Interviewer: A histidine sits on one of the target's helices, flanked by an arginine and a methionine, next to an exposed strand. The protein is the universal stress protein UspA from Burkholderiaceae, possibly a single domain of it.

The target sequence: MNSDQRILIYYDGSAEAKSALVRAGRMAVALDAHTHVLTVVDTGTSVVSTAGLLCDLAYVGIENTTRDLLKEALDQMSESGIVVSGHIAVGNVVESIARHAEMLDVDLLVVGYRNRRGFARWLGGAATYTGLVERAKGRTVVTVPLE

The starting minibinder, 94 residues long: MEELLKKYGFIPNTIPVTIFGEDKLEAMILAGSMVLGEEVSEDDFKYIDSITDENGVEIHIYKVKLKDRIEYVAFKIDKKFDSVSGLKLTKELN

Predicted structure:
Amino acid sequence: MNSDQRILIYYDGSAEAKSALVRAGRMAVALDAHTHVLTVVDTGTSVVSTAGLLCDLAYVGIENTTRDLLKEALDQMSESGIVVSGHIAVGNVVESIARHAEMLDVDLLVVGYRNRRGFARWLGGAATYTGLVERAKGRTVVTVPLE
Amino acid sequence: MEELLKKYGFIPNTIPVTIFGEDKLEAMILAGSMVLGEEVSEDDFKYIDSITDENGVEIHIYKVKLKDRIEYVAFKIDKKFDSVSGLKLTKELN
């Protein structure tokens, strides 16, 4: 684990994320890369208070839904023989992706992209892609458009 | 972490939940609640053991008394990345 052989993919179950997961799997096989799949419980720009967040998460089953979503992605990639690890973060999506990329020291960061007028993008808006690239700190960012 | 888990017969059972940039105790409570699927408080945690690895990452194991069951969690506390990661543990077959 000492080369350009680590991939991080953000997965939220969206159509663009599912398309990106397929592409990341092909890259992981081609590169013999250890792949990390990250799902984020989006709290916007910050985690405000533990009590408020726990009330929403614990009692509405957000954790179970997030875990099931991530398991779907991990199972898909494992079926292709890829070494895969899952991660959940709570917080801002872009910040969580960037910090995991640094903490796991990944070489490639894969994100899905959808090209729809006047509507929210996979990462929460038009500015999110630019912020992610700036925080990638020289890591390769691969965007996978939805067809 | 593997050595510490083996000492007590624990198997990691969930995907880790990571919190960045929060107070250590608050991050542990949040991550613990997330991996257990229930709201927990500081008083529900009972310390079992800990180790610090060669990189300064602390690994702690706690017993958590819930209303109807006992659970176990591990926390990985990494000051380099200002992170706390929580993981639910299961004891190997009794």
């Amino acid at each position: 684990m000492n080369s350009d052989q680590r991939i991080l993919i953000y997965y939220d179950g969206s159509a663009e994320a599912k398309s990106a997961l397929v592409r990341a799997g092909r890259m992981a096989v081609a590169l013999d890369a250890h792949t990390h799949v990250l799902t984020v419980v989006d709290t916007g720009t910050s985690v405000v208070s533990t009590a408020g967040l726990l009330c929403d998460l614990a009692y509405v089953g957000i954790e179970n839904t997030t875990r099931d979503l991530l398991k779907e992605a991990l199972d898909q990639m494992s079926e292709s023989g890829i070494v895969v690890s899952g991660h959940i973060a709570v917080g801002n999506v872009v910040e969580s992706i960037a910090r995991h990329a640094e903490m796991l020291d990944v070489d490639l960061l894969v994100v899905g992209y959808r090209n729809r007028r006047g509507f929210a993008r996979w990462l929460g808006g038009a500015a999110t892609y630019t912020g992610l690239v700036e925080r990638a700190k020289g890591r390769t960012v691969v965007t996978v458009p939805l067809e | 972490m593997e050595e510490l888990l083996k000492k007590y017969g624990f198997i990691p059972n969930t995907i880790p939940v990571t919190i960045f940039g929060e107070d250590k105790l608050e991050a542990m409570i949040l991550a613990g609640s997330m991996v257990l699927g229930e709201e927990v408080s500081e008083d529900d945690f009972k310390y079992i053991d800990s180790i610090t690895d060669e990189n300064g990452v602390e690994i702690h194991i706690y017993k958590v008394k819930l209303k109807d069951r006992i659970e176990y969690v591990a926390f990985k506390i990494d000051k380099k990345f200002d992170s706390v990661s929580g993981l639910k543990l299961t004891k190997e077959l009794n």

How do they meet?

Designer: The binder's second strand pairs with the target strand at I88 and V90, near that histidine, H100. The binder's second helix lies against the target around L54 and E63. All structures here are computed, and every statement about binding comes from prediction rather than measurement. Each variant mutates the template, the best binder so far.

Interviewer: Take P16I/S33E/Y47L. The binder's loop residue P16 makes a backbone hydrogen bond to target I88, helical S33 grazes L54, and Y47 has no lasting contact.

Designer: It ranks level with the template, which stays. I16 adds a backbone bond to target G86, probably because it has the amide hydrogen proline lacks. But binder I15 loses contacts and T18 loses its bond to target V90, so gains and losses may cancel.

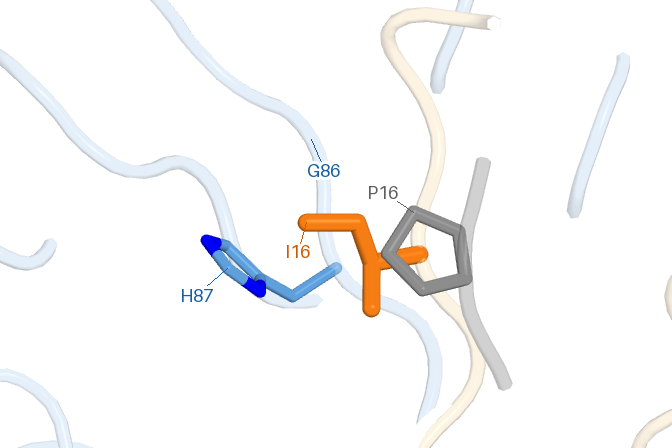
P16I near target G86 and H87, with the old side chain gray, the new one orange and target residues blue. The close-ups each come from a single predicted structure, whose polar contacts are dashed; only those that persist from model to model count as bonds in the text.

Interviewer: What about F20L/E39K? On the binder's pairing strand, F20 rests against target R99, H100 and M103, while E39, in a loop, hydrogen-bonds to Y59.

Designer: That is predicted to weaken binding. L20 keeps only target R99, and K39 merely brushes Y59. Leucine may cover too little of the patch, though either mutation could be responsible.

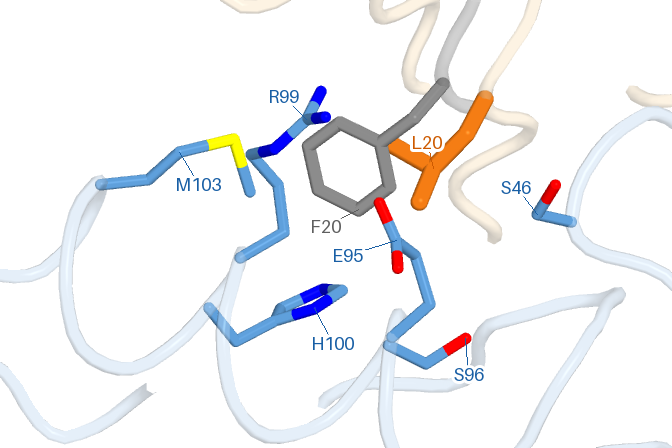
F20L with target R99, H100 and M103.

Interviewer: F20M/D82T replaces the same ring, along with a strand aspartate that just reaches target R99.

Designer: It scores below the template. M20 gains a backbone bond to target V90 but gives up H100 and M103, while T82 stays marginal. A flexible chain seems a poor substitute for a flat ring.

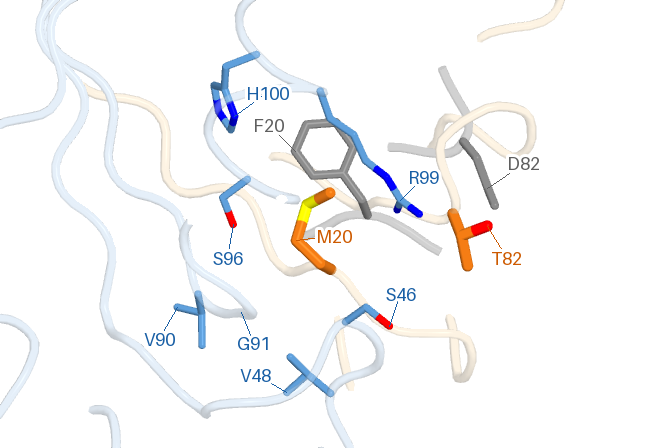
F20M/D82T around target V90, R99 and H100.

Interviewer: On the binder's helix, L30 contacts target L54, and M34 contacts L57, E63 and V90. What does L30K/M34F do?

Designer: The ranking is essentially unchanged, so neither is kept. F34 nestles among target V41, Y59, I62, E63, T66, I88 and V90, but K30 loses L54. One mutation may offset the other.

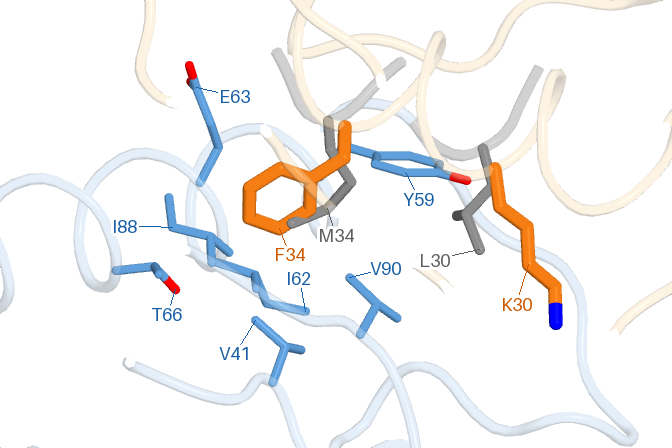
L30K/M34F with target V41, Y59, I62 and I88.

Interviewer: And T18Y/M34S/V35T? Binder T18 makes backbone bonds to target I88 and V90 and touches H100. M34 has the contacts just described, and V35 skims E63.

Designer: This is expected to be a much weaker binder. No reliable pose emerges, so contacts can't explain it. Making two hydrophobic helix residues polar is a plausible cost, but the three mutations can't be separated.

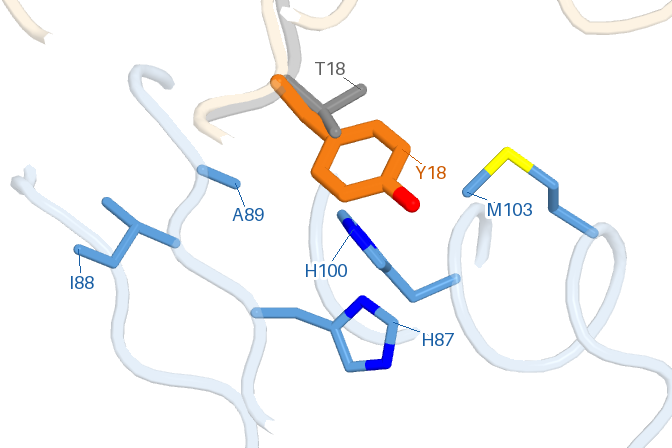
T18Y laid onto the template's pose, near target A89, H100 and M103.

Interviewer: T18V/V40I changes that threonine too, plus a binder loop valine with no persistent contact.

Designer: It ranks far lower. V18 keeps target H100 and the bond to I88 but loses the bond to V90, and I40 stays out of contact. That bond also disappears in P16I/S33E/Y47L without a net penalty, so the contacts don't account for the drop.

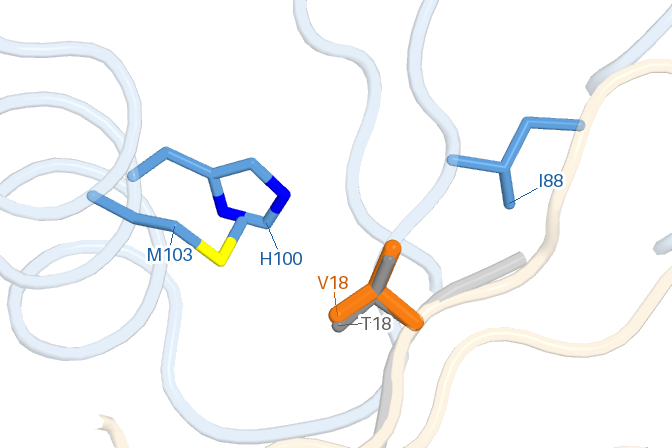
T18V beside target I88, H100 and M103.

Interviewer: Consider F20Q/S33M/E38K. The binder's ring covers the target's H100 patch, while S33 and E38 lightly touch L54 and A58.

Designer: The combination is expected to hurt. The pose shifts, and Q20 hydrogen-bonds to target S96 and V90 while leaving H100 and M103. M33 and K38 find no regular partners. Polar contacts apparently don't make up for what is lost.

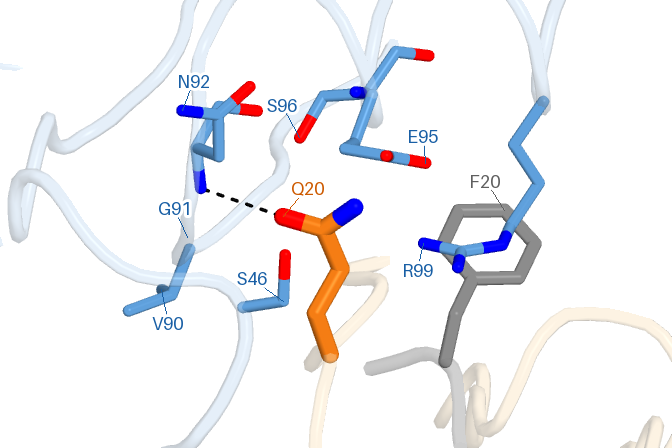
F20Q among target S46, E95, S96 and R99.

Interviewer: How does P16M/E26H/S33E fare? Binder P16 bonds to target I88, and helix residues E26 and S33 are on the fringes of T50 and L54.

Designer: It ranks lower. In a shifted pose, M16 adds the backbone bond to target G86 and H26 meets A51, but binder I15 loses G86 and H87. That looks more like an exchange than a gain, and the cause of the decline is unclear.

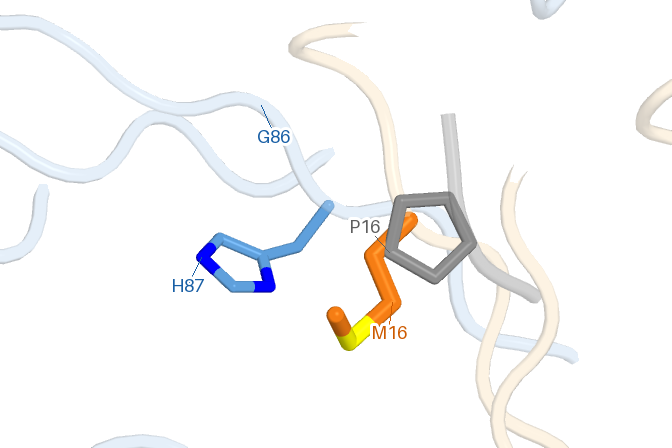
P16M next to target G86 and H87.

Interviewer: T18V/E26V/F81L alters the strand-pairing threonine, the glutamate near target T50, and a binder loop phenylalanine that leans on target E102 and M103.

Designer: Predicted binding weakens sharply, and there is no dependable pose to inspect. Both variants carrying T18V fall a long way, which casts suspicion on valine there without isolating it.

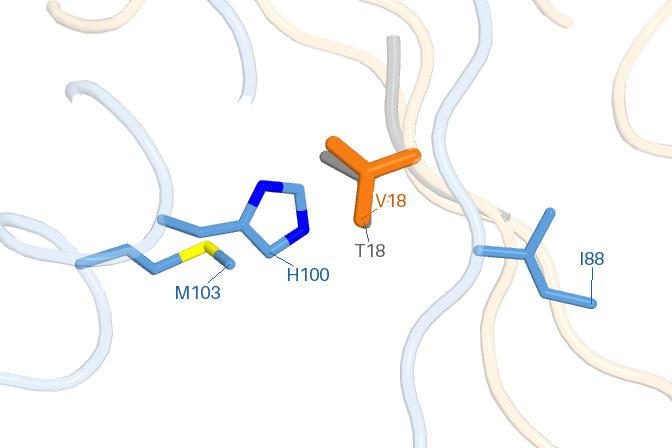
T18V with target I88, H100 and M103.

Interviewer: What happens with F20D/E22I? Binder F20 lies against target R99, H100 and M103, and E22, in the following loop, touches V47.

Designer: The variant scores below the template. The pose moves, and D20 forms a salt bridge with target R99 but loses H100 and M103. I22 makes no stable contact. An exposed charge pair probably offers less than a ring covering that surface.

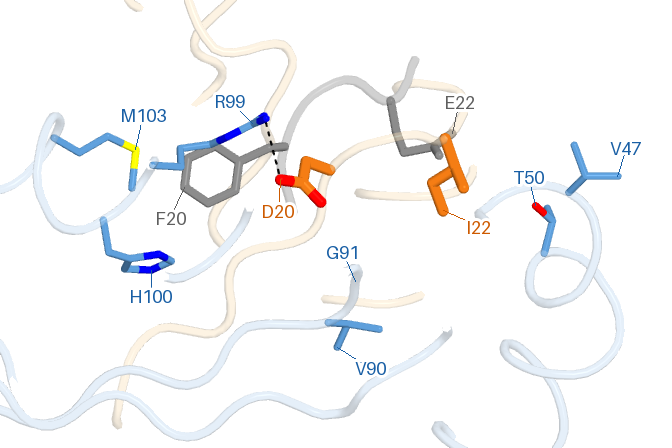
F20D/E22I near target V47, R99 and H100.

Interviewer: And E26N/F81L, where binder E26 grazes target T50 and F81 contacts E102 and M103?

Designer: A weaker binder is expected. The pose shifts, N26 reaches target A51, and L81 keeps both partners while adding a backbone hydrogen bond to R99. The contacts offer no clear explanation.

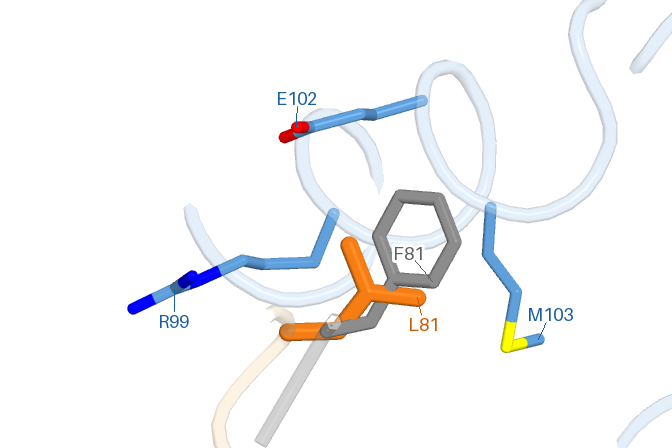
F81L against target R99, E102 and M103.

Interviewer: P16T/E26Y/F81Y changes those two binder positions, along with the proline bonded to target I88.

Designer: It scores about even, and the template stands. T16 adds the bond to target G86, Y26 has no sustained contact, and Y81 keeps E102 and M103 and bonds to R99 through the backbone. Position 81 seems to tolerate another aromatic.

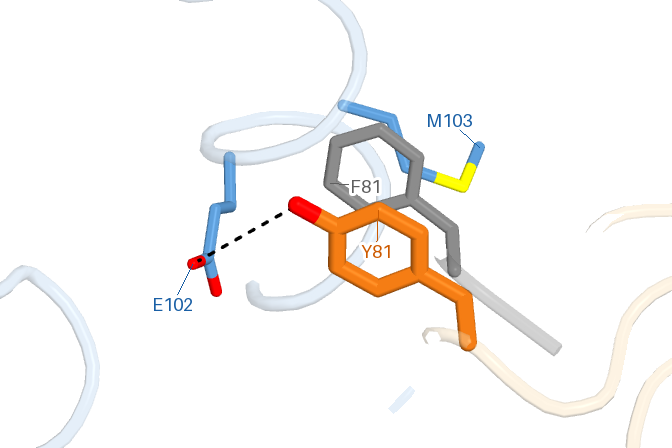
F81Y beside target E102 and M103.

Interviewer: Now V17R/I19L/G37P. The binder's strand residues V17 and I19 sit against target I88 and V90, and its loop residue G37 brushes A58.

Designer: This is expected to hurt badly, and no convincing pose is found. Arginine could put a charge into a hydrophobic contact, and proline could strain the loop, but both are inferences.

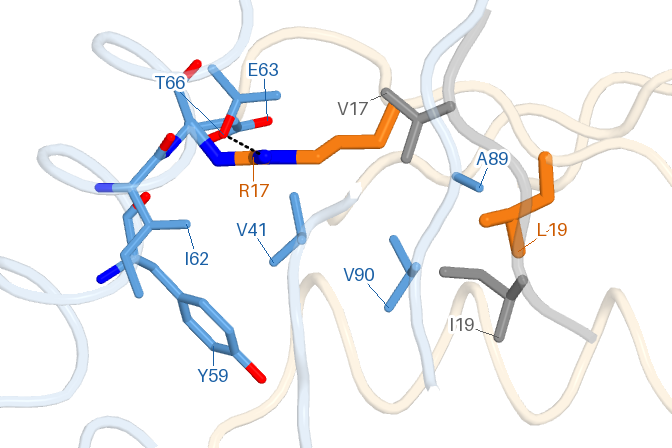
V17R/I19L with target V41, I62, T66 and V90.

Interviewer: What of T18Y/F20Y? Both binder residues touch target H100, with T18 also bonded to the strand and F20 reaching R99 and M103.

Designer: The pair is predicted to strengthen binding and becomes the template. Y18 keeps both backbone bonds and spreads across target H87, A89, H100 and M103. Y20 keeps the ring's contacts and adds a hydrogen bond to H100. Tyrosine offers a broad face and a polar tip, which likely suits this partly polar patch, though neither mutation is isolated. T18Y's earlier poor showing may therefore reflect its companions.

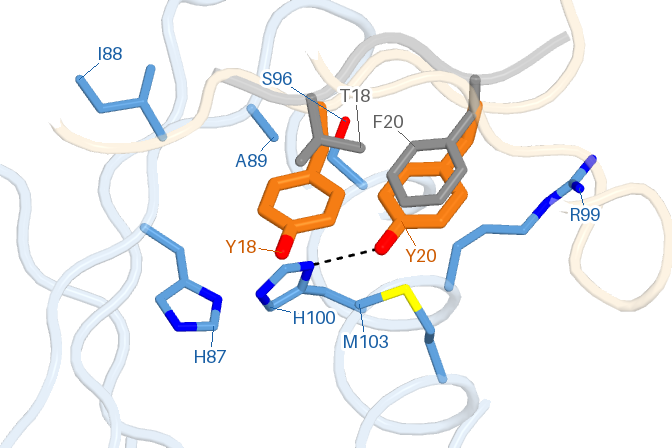
T18Y/F20Y around target H87, A89, R99, H100 and M103.

Interviewer: On that template, M34 contacts target Y59, I62 and V90, and V35 skims E63. Binder E39 touches Y59 and makes a backbone bond to D56, close to that residue's negative charge. How does M34F/V35L/E39A compare?

Designer: It ranks higher, and all three mutations carry forward. The pose shifts, with F34 settling among target V41, I62, E63, T66, I88 and V90. L35 remains peripheral. Binder A39 and I29 meet target L54, and L30 meets L53. Filling the pocket and removing a charge repulsion probably both contribute, but the credit belongs to the set.

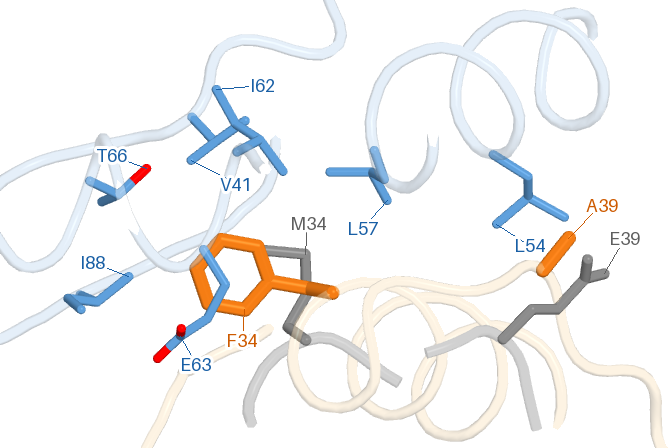
M34F/E39A with target V41, L54, I62 and I88.

Interviewer: G21K/L35V changes a binder loop glycine at the edge of target R99 and reverts the leucine that grazes E63.

Designer: It scores far below the template. K21 only brushes target T50, V35 still grazes E63, and the shifted binder loses its contacts with A89, L53 and L54. The loop may need glycine's flexibility, or lysine may be unwelcome near target R99, though the reversion could also matter.

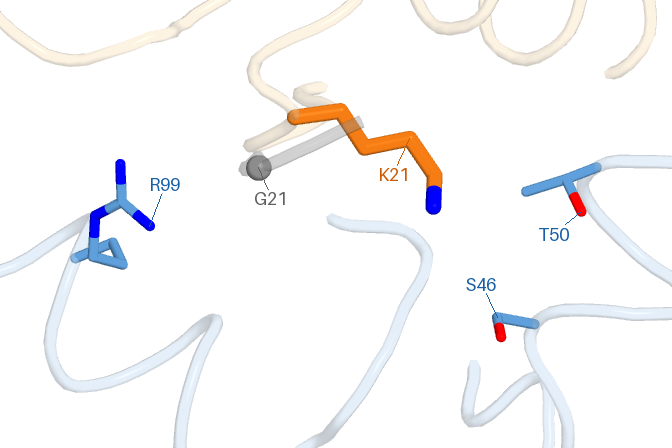
G21K near target S46, T50 and R99.

Interviewer: What about F34A/L35A? Binder F34 occupies the pocket by target I62 and V90, and L35 lies just within reach of E63.

Designer: It is expected to be a weaker binder. A34 touches only target Y59, A35 stays peripheral, and contacts with L53 and L54 vanish as the pose moves. That fits a pocket that prefers a large hydrophobic side chain.

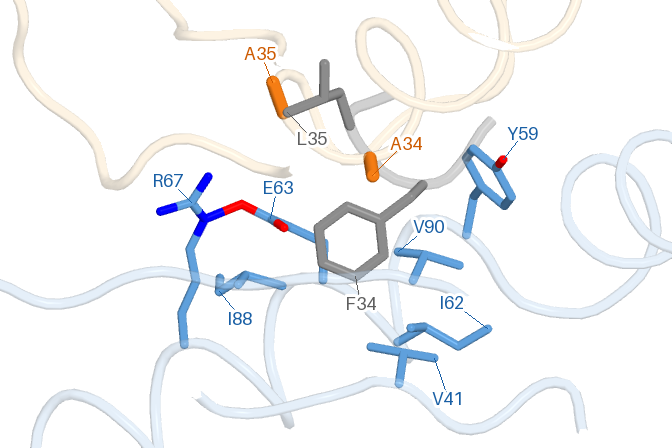
F34A/L35A with target Y59, I62, E63 and V90.

Interviewer: And Y18F/E22A? Binder Y18 pairs with the target strand and covers A89, H100 and M103, while E22 now has no consistent contact.

Designer: It ranks much lower. The binder adopts a different pose, with F18 at target Y113 and T143, and A22 at T140. The hydroxyl may matter, but it has no identified hydrogen bond to the target, and E22A could contribute.

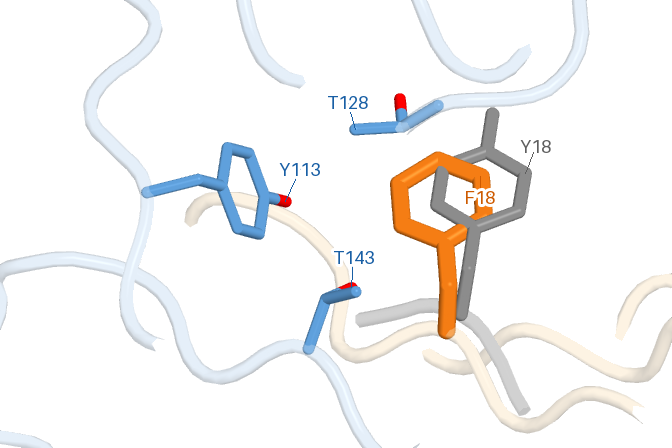
Y18F, with the old binder laid onto the new pose, near target Y113, T128 and T143.

Interviewer: Which design comes out best overall?

Designer: The one carrying T18Y/F20Y/M34F/V35L/E39A. It ranks far above the start, with a confidently predicted interface.

Its sequence: MEELLKKYGFIPNTIPVYIYGEDKLEAMILAGSFLLGEAVSEDDFKYIDSITDENGVEIHIYKVKLKDRIEYVAFKIDKKFDSVSGLKLTKELN

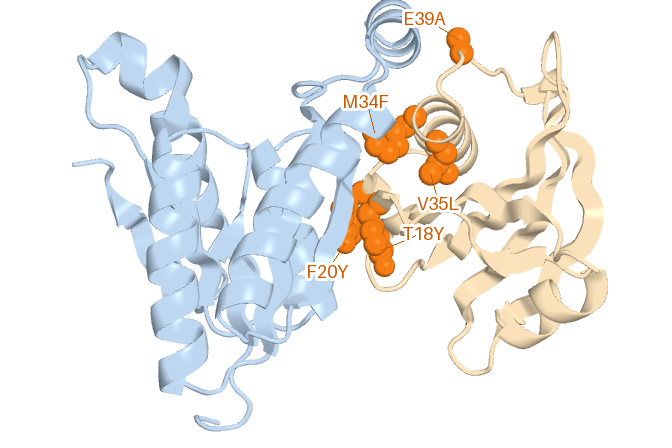
The final complex, with the target pale blue, the binder pale orange and the mutated side chains as orange spheres.

Interviewer: So what does this target want from a binder?

Designer: The predictions favor a strand that pairs with target I88 and V90, with hydrophobic side chains at binder positions 15, 17 and 19. They favor tyrosines at 18 and 20 around target H100, supported by an aromatic at 81 against E102 and M103, and by binder D82 in a salt bridge with R99. On the helix side, they favor phenylalanine at 34 in the pocket by target V41 and I62, with nonpolar residues at 29, 30 and 39 against L53 and L54.

They argue against nonaromatic residues at binder position 20 and a small one at 34. Valine or phenylalanine at 18, arginine at 17 and lysine at 21 also look best avoided, although each appears only alongside other mutations.